# Fitting a minibinder to a PIN family toxin

A site that mixes nonpolar side chains, exposed backbone and charges of both signs sets a binder a chemical problem: it must cover the greasy parts while finding partners for any polar groups it takes away from water. The site here belongs to a putative PIN family toxin from a toxin-antitoxin system of Cyanophyceae.

Target sequence: MRLVLDTNVLLAAFLSRGACHDLLEHAQQHHQIVLSAFILEEFSSKLAGKFRVPGPVIDSATQLLTATAELVVPVPLAAPVCRDPDDDWILATALAGACGCLVTGDKDLLAIEEHAGCRILAPAAFWRFEADQSEGR

Starting binder, 70 residues: LYFLVLQVLMIPEGDDKEFREFKEEIRRKIIELGVDAKEVVDFAEKNIQYFPESNKKYGRELIKAVKELN

Predicted structure:
Amino acid sequence: MRLVLDTNVLLAAFLSRGACHDLLEHAQQHHQIVLSAFILEEFSSKLAGKFRVPGPVIDSATQLLTATAELVVPVPLAAPVCRDPDDDWILATALAGACGCLVTGDKDLLAIEEHAGCRILAPAAFWRFEADQSEGR
Amino acid sequence: LYFLVLQVLMIPEGDDKEFREFKEEIRRKIIELGVDAKEVVDFAEKNIQYFPESNKKYGRELIKAVKELN
Repeated sequence: MRLVLDTNVLLAAFLSRGACHDLLEHAQQHHQIVLSAFILEEFSSKLAGKFRVPGPVIDSATQLLTATAELVVPVPLAAPVCRDPDDDWILATALAGACGCLVTGDKDLLAIEEHAGCRILAPAAFWRFEADQSEGR
Repeated sequence: LYFLVLQVLMIPEGDDKEFREFKEEIRRKIIELGVDAKEVVDFAEKNIQYFPESNKKYGRELIKAVKELN
């Protein structure tokens, strides 16, 4: 399936071994990850500022993400959906990529549950959703 | 696999248990995926140069361990 991992899921996957890292690795091998310049810029900015990762190392990380990803150009949503306009850009990325799901830990996004055919899931919920699509059909 | 390599380079000194777990997972994935160990070494050597000397211990140990997979 086609999916977006939100910026904080990507950060967690980069910074430590754990559920987000396992999810990213699995998605790179078995699905089509979709990204946008907005997500990549937010990822890079947080690594440089908050986590003080060296610029060339950030470049290596973003190259690894884009090597298996499809880059899309999101169109602004017709109307605001989220309280945070940055979350609207993440949602717009998922729509531009025709994604079946958007994986996030953000409670405001999760509260939407589904938008325009795209399911909004916590990282832990992705595995059940994936299994249901494989077996429930 | 290559994200794990970058994560090793960021492990703070004194976390030997965490490093050993990363090292074994990386070695296992190189074999499992059939990746050329030299490519992993080259990637690690490119990135390790951007870290303080005090943070290079685990990166160097990883590079040595991957070279031994031949």

All structures here are computed models, and the binding outcomes drawn from them are predictions rather than measurements. Each variant is built on the current lead, the best design so far, and compared with it. Target residues are always marked as such; all others belong to the binder.

## 1. Tyr2Phe and Leu33Phe

Problem: What follows from Tyr2Phe in helix 1 and Leu33Phe in helix 2?

Solution: The predicted effect is positive, and both mutations are kept. Position 2 loses its hydroxyl and still rests on target Leu64. Leu33 only grazed target Gln29, whereas Phe33 lies against target Glu25 and Gln29, and Gln7 adds a hydrogen bond to the backbone of target Arg17. Neither mutation can be credited alone.

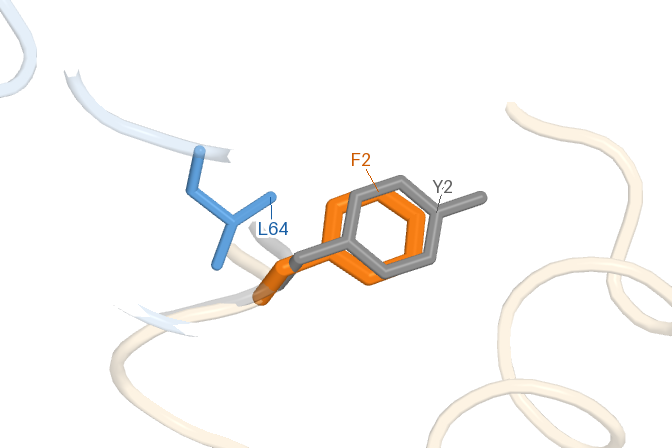
Tyr2Phe beside target Leu64, with the old side chain gray, the new one orange and the target blue. Dashes in these pictures mark polar contacts in a single prediction; the discussion ignores those that don't recur across predictions.

## 2. Ala37Val

Problem: How does Ala37Val in helix 3 fare?

Solution: The calculation strongly disfavors it, and the current lead stays. Ala37 has no steady target contact and the variant cannot be placed reliably, so contacts do not explain the loss.

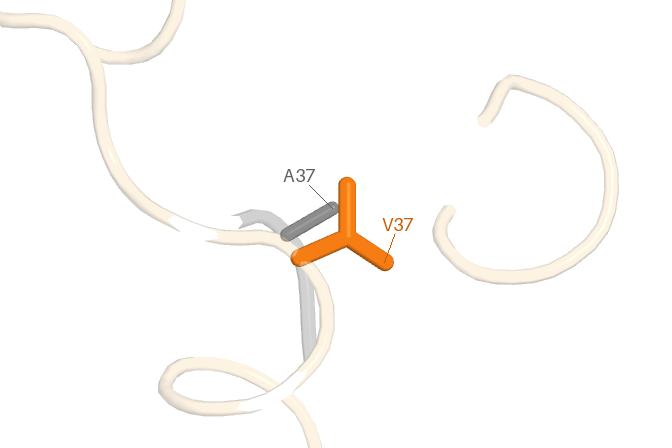
Ala37Val laid onto the earlier design's pose, with no target residue close enough to draw.

## 3. Phe2Leu, Gln7Ser and Lys29Arg

Problem: What do Phe2Leu and Gln7Ser in helix 1 do alongside Lys29Arg in helix 2?

Solution: The variant is far inferior by the score and is dropped, its binding mode uncertain. In the current lead, Gln7 hydrogen-bonds to the backbone of target Ala13, Phe14, Ser16 and Arg17, a span probably beyond serine. Losing the Phe2 ring or altering Lys29's salt bridge to target Glu25 may also contribute.

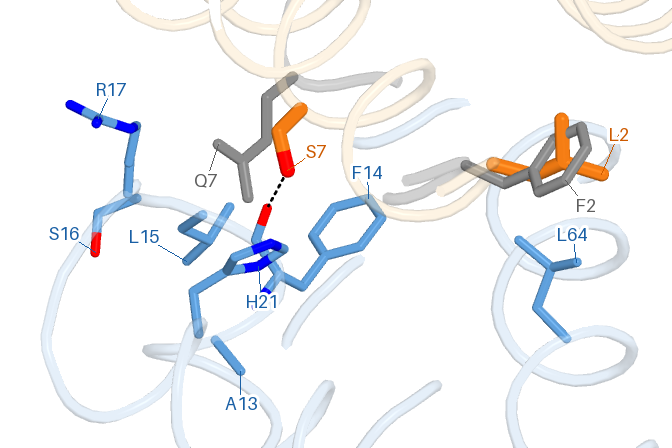
Gln7Ser and Phe2Leu with target Ala13 through Arg17, His21 and Leu64.

## 4. Leu4Val, Glu25Arg and Tyr50Asp

Problem: What comes of Leu4Val, Glu25Arg and Tyr50Asp, in helices 1, 2 and 3 respectively?

Solution: The predicted effect is strongly negative, and none is kept. No dependable pose emerges, but the old contacts suggest reasons. Arginine puts a like charge where binder Glu25 paired with target Arg17, aspartate replaces a ring covering target Pro54, Pro56 and Val57, and valine shortens the reach toward target His21.

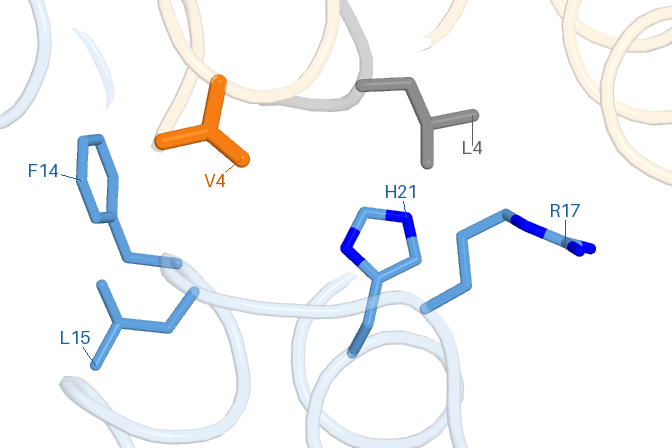
Leu4Val laid onto the earlier pose, near target Phe14, Leu15, Arg17 and His21.

## 5. Leu6Ile, Gln7Ser and Phe51Ile

Problem: How do Leu6Ile and Gln7Ser in helix 1 combine with the loop mutation Phe51Ile?

Solution: They are disfavored by the calculation and discarded. The short Ser7 retains only the hydrogen bond to the backbone of target Phe14. Ile6 trades target Val57 for target Ser60, and Ile51 also loses target Val57, so reduced hydrogen bonding and poorer packing may share the blame.

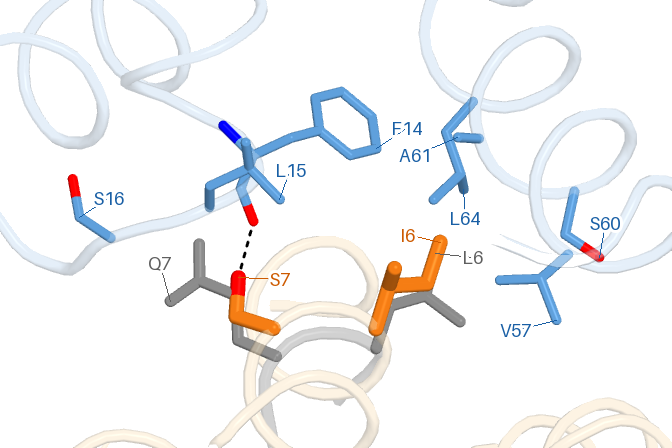
Gln7Ser and Leu6Ile among target Phe14, Ser16, Val57, Ser60 and Ala61.

## 6. Phe2Leu

Problem: What does Phe2Leu do alone?

Solution: It is inferior by the score, so Phe2 stays. The model cannot settle on a pose. Since leucine is also nonpolar, the contact with target Leu64 seems to benefit from a broad aromatic face.

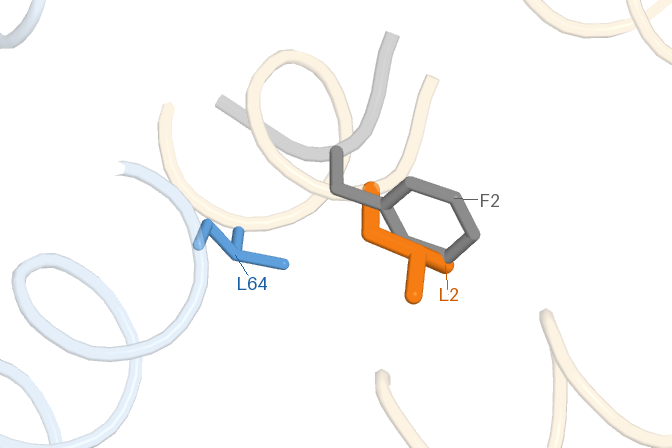
Phe2Leu next to target Leu64.

## 7. Glu25Gln, Phe33Val and Tyr50Phe

Problem: Where do Glu25Gln, Phe33Val and Tyr50Phe leave the design?

Solution: It is heavily disfavored by the calculation and set aside, with no trustworthy pose. Neutral glutamine cannot form the salt bridge to target Arg17, valine offers target Glu25 and Gln29 less surface, and the ring beside target Pro56 loses its hydroxyl. Their separate costs are unknown.

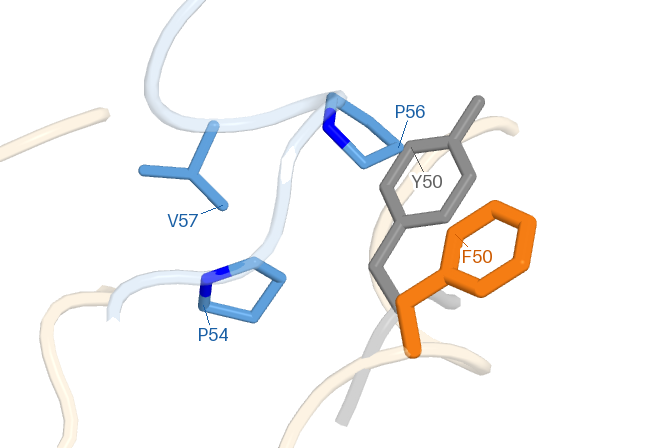
Tyr50Phe with target Pro54, Pro56 and Val57.

## 8. Phe2Trp

Problem: What does Phe2Trp do alone?

Solution: The calculation favors it, and Trp2 joins the current lead. Its partner is still target Leu64. The larger indole probably covers that side chain more fully, which fits the loss seen with leucine.

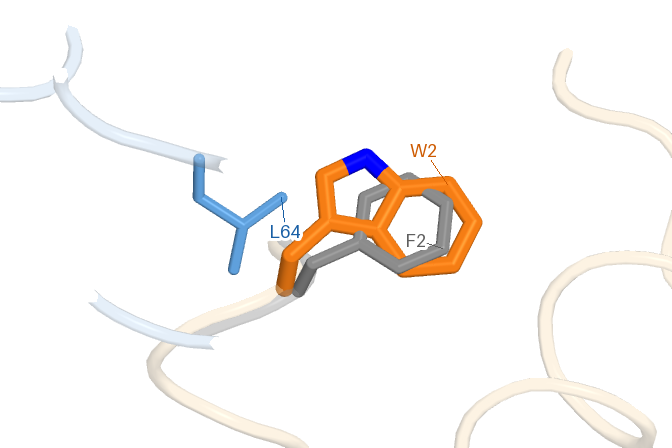
Phe2Trp next to target Leu64.

## 9. Leu4Asp, Phe22Glu and Phe43Ile

Problem: What happens with Leu4Asp, Phe22Glu in helix 2 and Phe43Ile in helix 3?

Solution: The predicted effect is sharply negative, and the current lead stands. Leu4 and Phe22 both lay against target Arg17. Acids might seem natural partners for arginine, yet no reliable complex results, perhaps because they remove nonpolar cover and crowd the binder's existing negative charges. Phe43Ile also removes a ring near target Ser60.

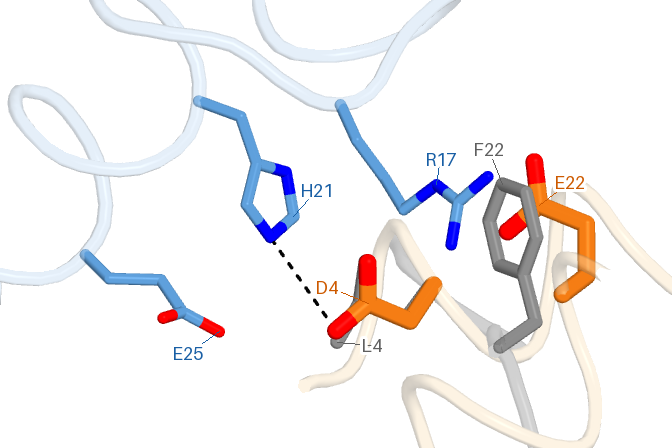
Leu4Asp and Phe22Glu with target Arg17, His21 and Glu25.

## 10. Leu1Phe and Leu4Ile

Problem: How does the design respond to Leu1Phe at the N-terminus plus Leu4Ile?

Solution: By the score it is far inferior, and both are rejected. Leu1 hydrogen-bonded through its backbone to target Glu25, while Leu4 met target Arg17 and His21. Branching close to the backbone may suit position 4 poorly, but the pose is uncertain and neither mutation is isolated.

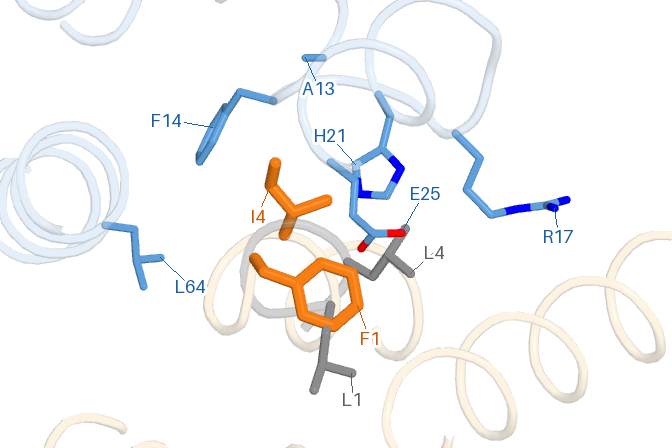
Leu4Ile and Leu1Phe laid onto the earlier pose, near target Arg17, His21 and Glu25.

## 11. Phe3Ile

Problem: What is the effect of Phe3Ile in helix 1?

Solution: The predicted effect is negative, so Phe3 stays. Its ring sits among target Ala13, Phe14, Leu24, Ala61, Leu64 and Leu65. Isoleucine reaches only target Phe14, His21 and Leu24, apparently filling this nonpolar pocket less well. Gln7 also loses its hydrogen bond to target Phe14.

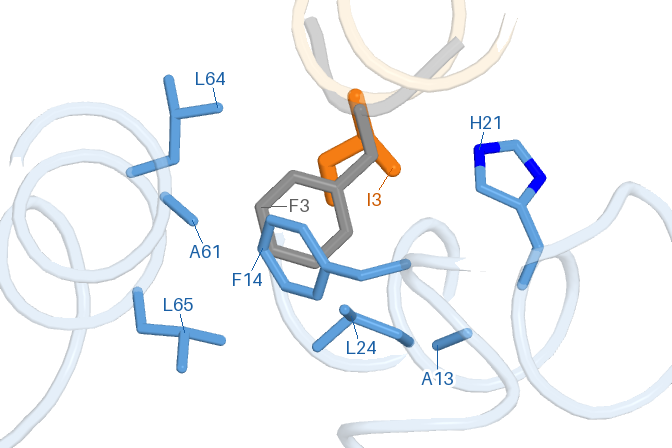
Phe3Ile among target Phe14, His21, Leu24, Ala61, Leu64 and Leu65.

## 12. Phe22Asn, Lys29Gln and Phe51Gln

Problem: How do three amides, Phe22Asn, Lys29Gln and Phe51Gln, perform?

Solution: The calculation strongly disfavors them, finding no convincing pose, and none is retained. Gone are the rings that met target Arg17, Pro54 and Val57 and the charge that paired with target Glu25. Neutral, polar amides are probably poor substitutes.

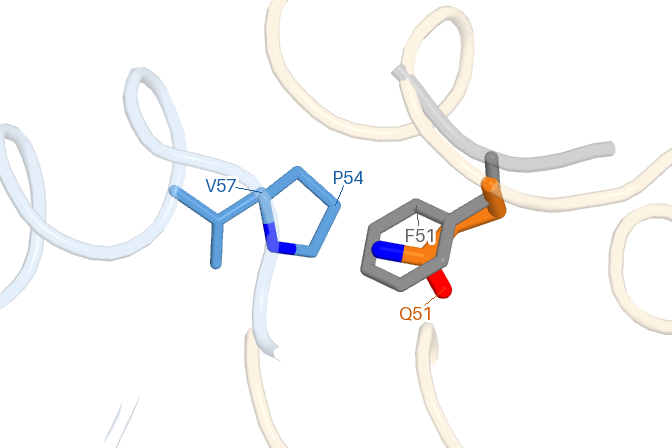
Phe51Gln beside target Pro54 and Val57.

## 13. Phe3Tyr, Tyr50Met and Phe51Met

Problem: What results from Phe3Tyr, Tyr50Met and Phe51Met?

Solution: This variant is much inferior by the score and is dropped. Its placement is unresolved. Tyrosine may push a hydroxyl into the nonpolar pocket around target Leu24, and flexible methionines may cover target Pro54 and Val57 less well than rigid rings.

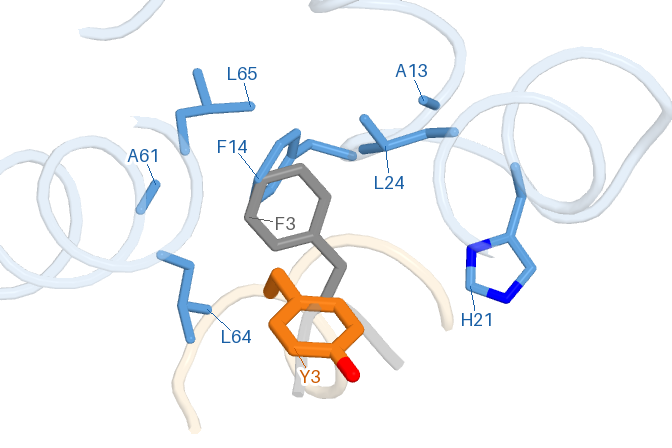
Phe3Tyr with target Phe14, Leu24, Ala61, Leu64 and Leu65.

## 14. Phe3Ile, Phe22Leu and Phe33Arg

Problem: How does Phe3Ile fare together with Phe22Leu and Phe33Arg?

Solution: The trio is superior by the score and becomes the current lead. Ile3 makes the same reduced contacts as in variant 11, Leu22 still leans on target Arg17, and Arg33 exchanges packing for a salt bridge with target Glu25. Since Phe3Ile alone is disfavored, the gain presumably depends on one or both companions.

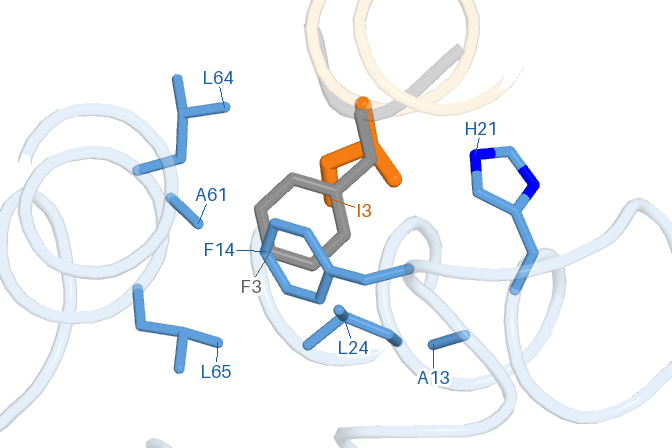
Phe3Ile surrounded by target Phe14, His21, Leu24 and Leu64.

## 15. Glu21Asp, Leu22Ile and Phe43Arg

Problem: What do Glu21Asp and Leu22Ile in helix 2 bring when joined by Phe43Arg?

Solution: A large negative effect is predicted, and the current lead holds. Asp21 and Ile22 preserve the salt bridge and packing with target Arg17. Arg43, however, leaves target Ser60 and merely brushes target Leu64, while Leu6 loses target Phe14. Replacing the ring with a charge is a plausible but unproven cause.

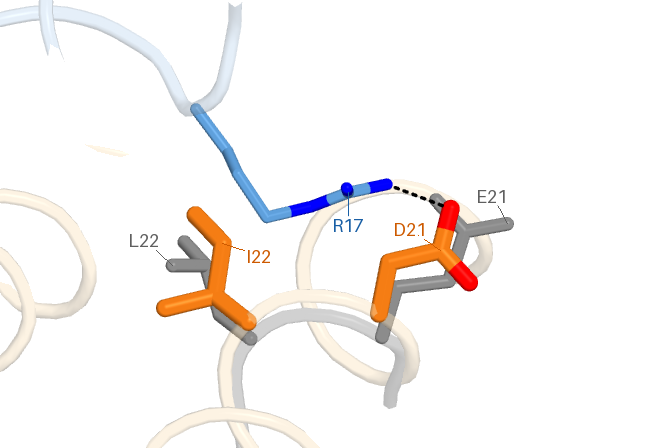
Glu21Asp and Leu22Ile beside target Arg17.

## 16. Arg33Lys

Problem: How does Arg33Lys compare?

Solution: The predicted effect is about neutral, and Arg33 stays. Lysine loses the salt bridge to target Glu25 and only skims target Gln29. That bridge therefore seems dispensable here, which cautions against crediting it for variant 14.

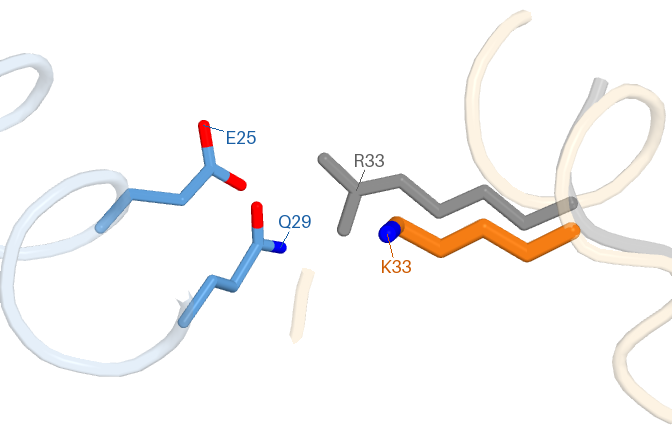
Arg33Lys with target Glu25 and Gln29.

## 17. Leu1Met, Glu25Asp and Ala44Ile

Problem: What follows from Leu1Met, Glu25Asp and, in helix 3, Ala44Ile?

Solution: The set is favored by the calculation and carried forward. Met1 forms a backbone hydrogen bond to target Glu25, which Leu1 by now scarcely reached. The shorter Asp25 draws back from target Arg17 as Glu21 packs against it, Lys29 loses its salt bridge, and Ile44 has no steady target contact. These mixed changes identify no clear cause.

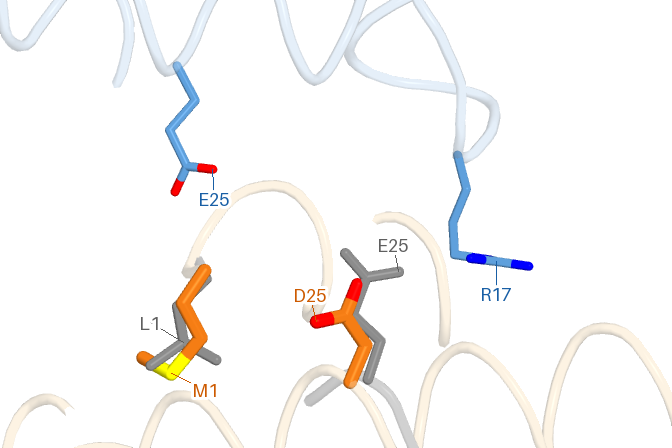
Binder Glu25Asp and Leu1Met with target Arg17 and Glu25.

## 18. Ile11Leu, Ala37Val and Lys57Ala

Problem: What comes of Ile11Leu in a loop, Ala37Val in helix 3 and Lys57Ala in helix 4?

Solution: The predicted effect is positive, and all three are kept. None steadily touches the target before or after, so contacts offer no explanation. Ala37Val, strongly disfavored alone in variant 2, is tolerated in this different sequence.

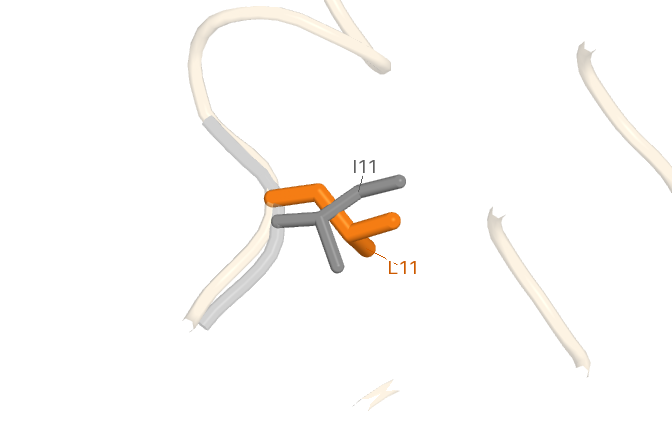
Ile11Leu, with no target residue near enough to draw.

## 19. Leu22Gln, Asp25Glu and Arg33His

Problem: How do Leu22Gln, Asp25Glu and Arg33His, all in helix 2, turn out?

Solution: They are strongly disfavored by the calculation and discarded, with no secure pose. In the current lead, Leu22 lies against target Arg17, Asp25 now forms a salt bridge with it, and Arg33 pairs with target Glu25. Polar glutamine and mostly neutral histidine may serve these roles poorly.

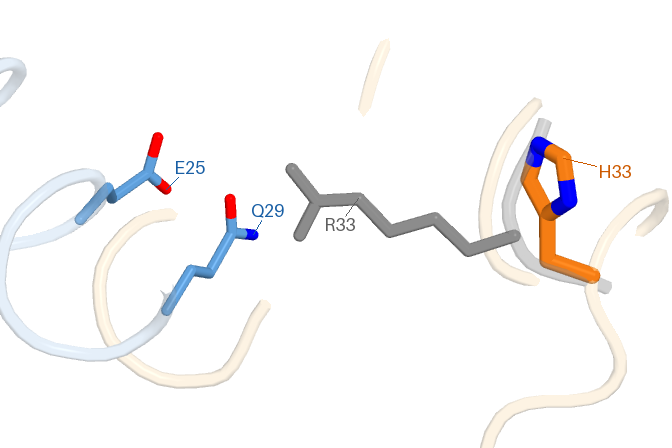
Arg33His with target Glu25 and Gln29.

## The resulting design

Variant 18 is the best overall, far superior to the start by the score, with a confidently predicted interface. It carries Leu1Met, Tyr2Trp, Phe3Ile, Ile11Leu, Phe22Leu, Glu25Asp, Leu33Arg, Ala37Val, Ala44Ile and Lys57Ala.

Final sequence: MWILVLQVLMLPEGDDKEFRELKEDIRRKIIERGVDVKEVVDFIEKNIQYFPESNKAYGRELIKAVKELN

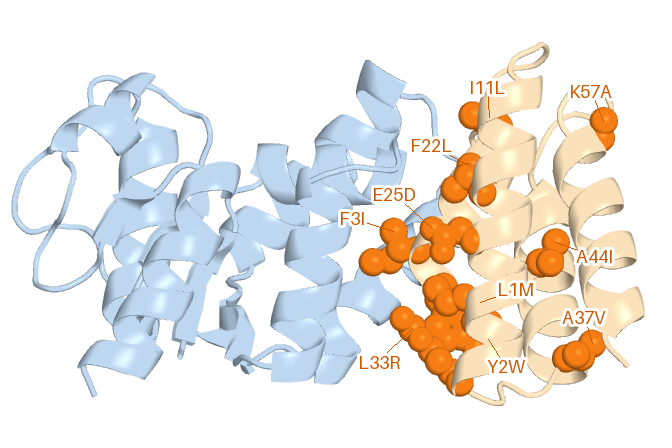
The final complex, with the target pale blue, the binder pale orange and side chains that differ from the start as orange spheres.

## What this target wants

The predictions favor a largely nonpolar helix 1, with a large aromatic at position 2 against target Leu64 and hydrophobic side chains at positions 3, 4, 6 and 10 over target Phe14, Leu15, His21 and Leu24. Among them, glutamine at position 7 supplies an amide long enough to reach the target backbone.

Around target Arg17, they favor acids at positions 21 and 25 beside a nonpolar residue at 22. Position 33, near target Glu25, accepts arginine or lysine about equally. Rings at positions 43, 50 and 51 cover target Ser60, Pro54, Pro56 and Val57, with Asn47 hydrogen-bonding to target Ser60.

The calculations argue against leucine at position 2, serine at 7, polar residues at 22, loss of the acid at 25, and replacement of Leu4 or the rings at 43, 50 and 51. Apart from the first, these warnings come from combined mutations and are less certain. Phe3Ile and Ala37Val are disfavored alone yet appear in the best design, so each side chain is best judged in the sequence that will carry it.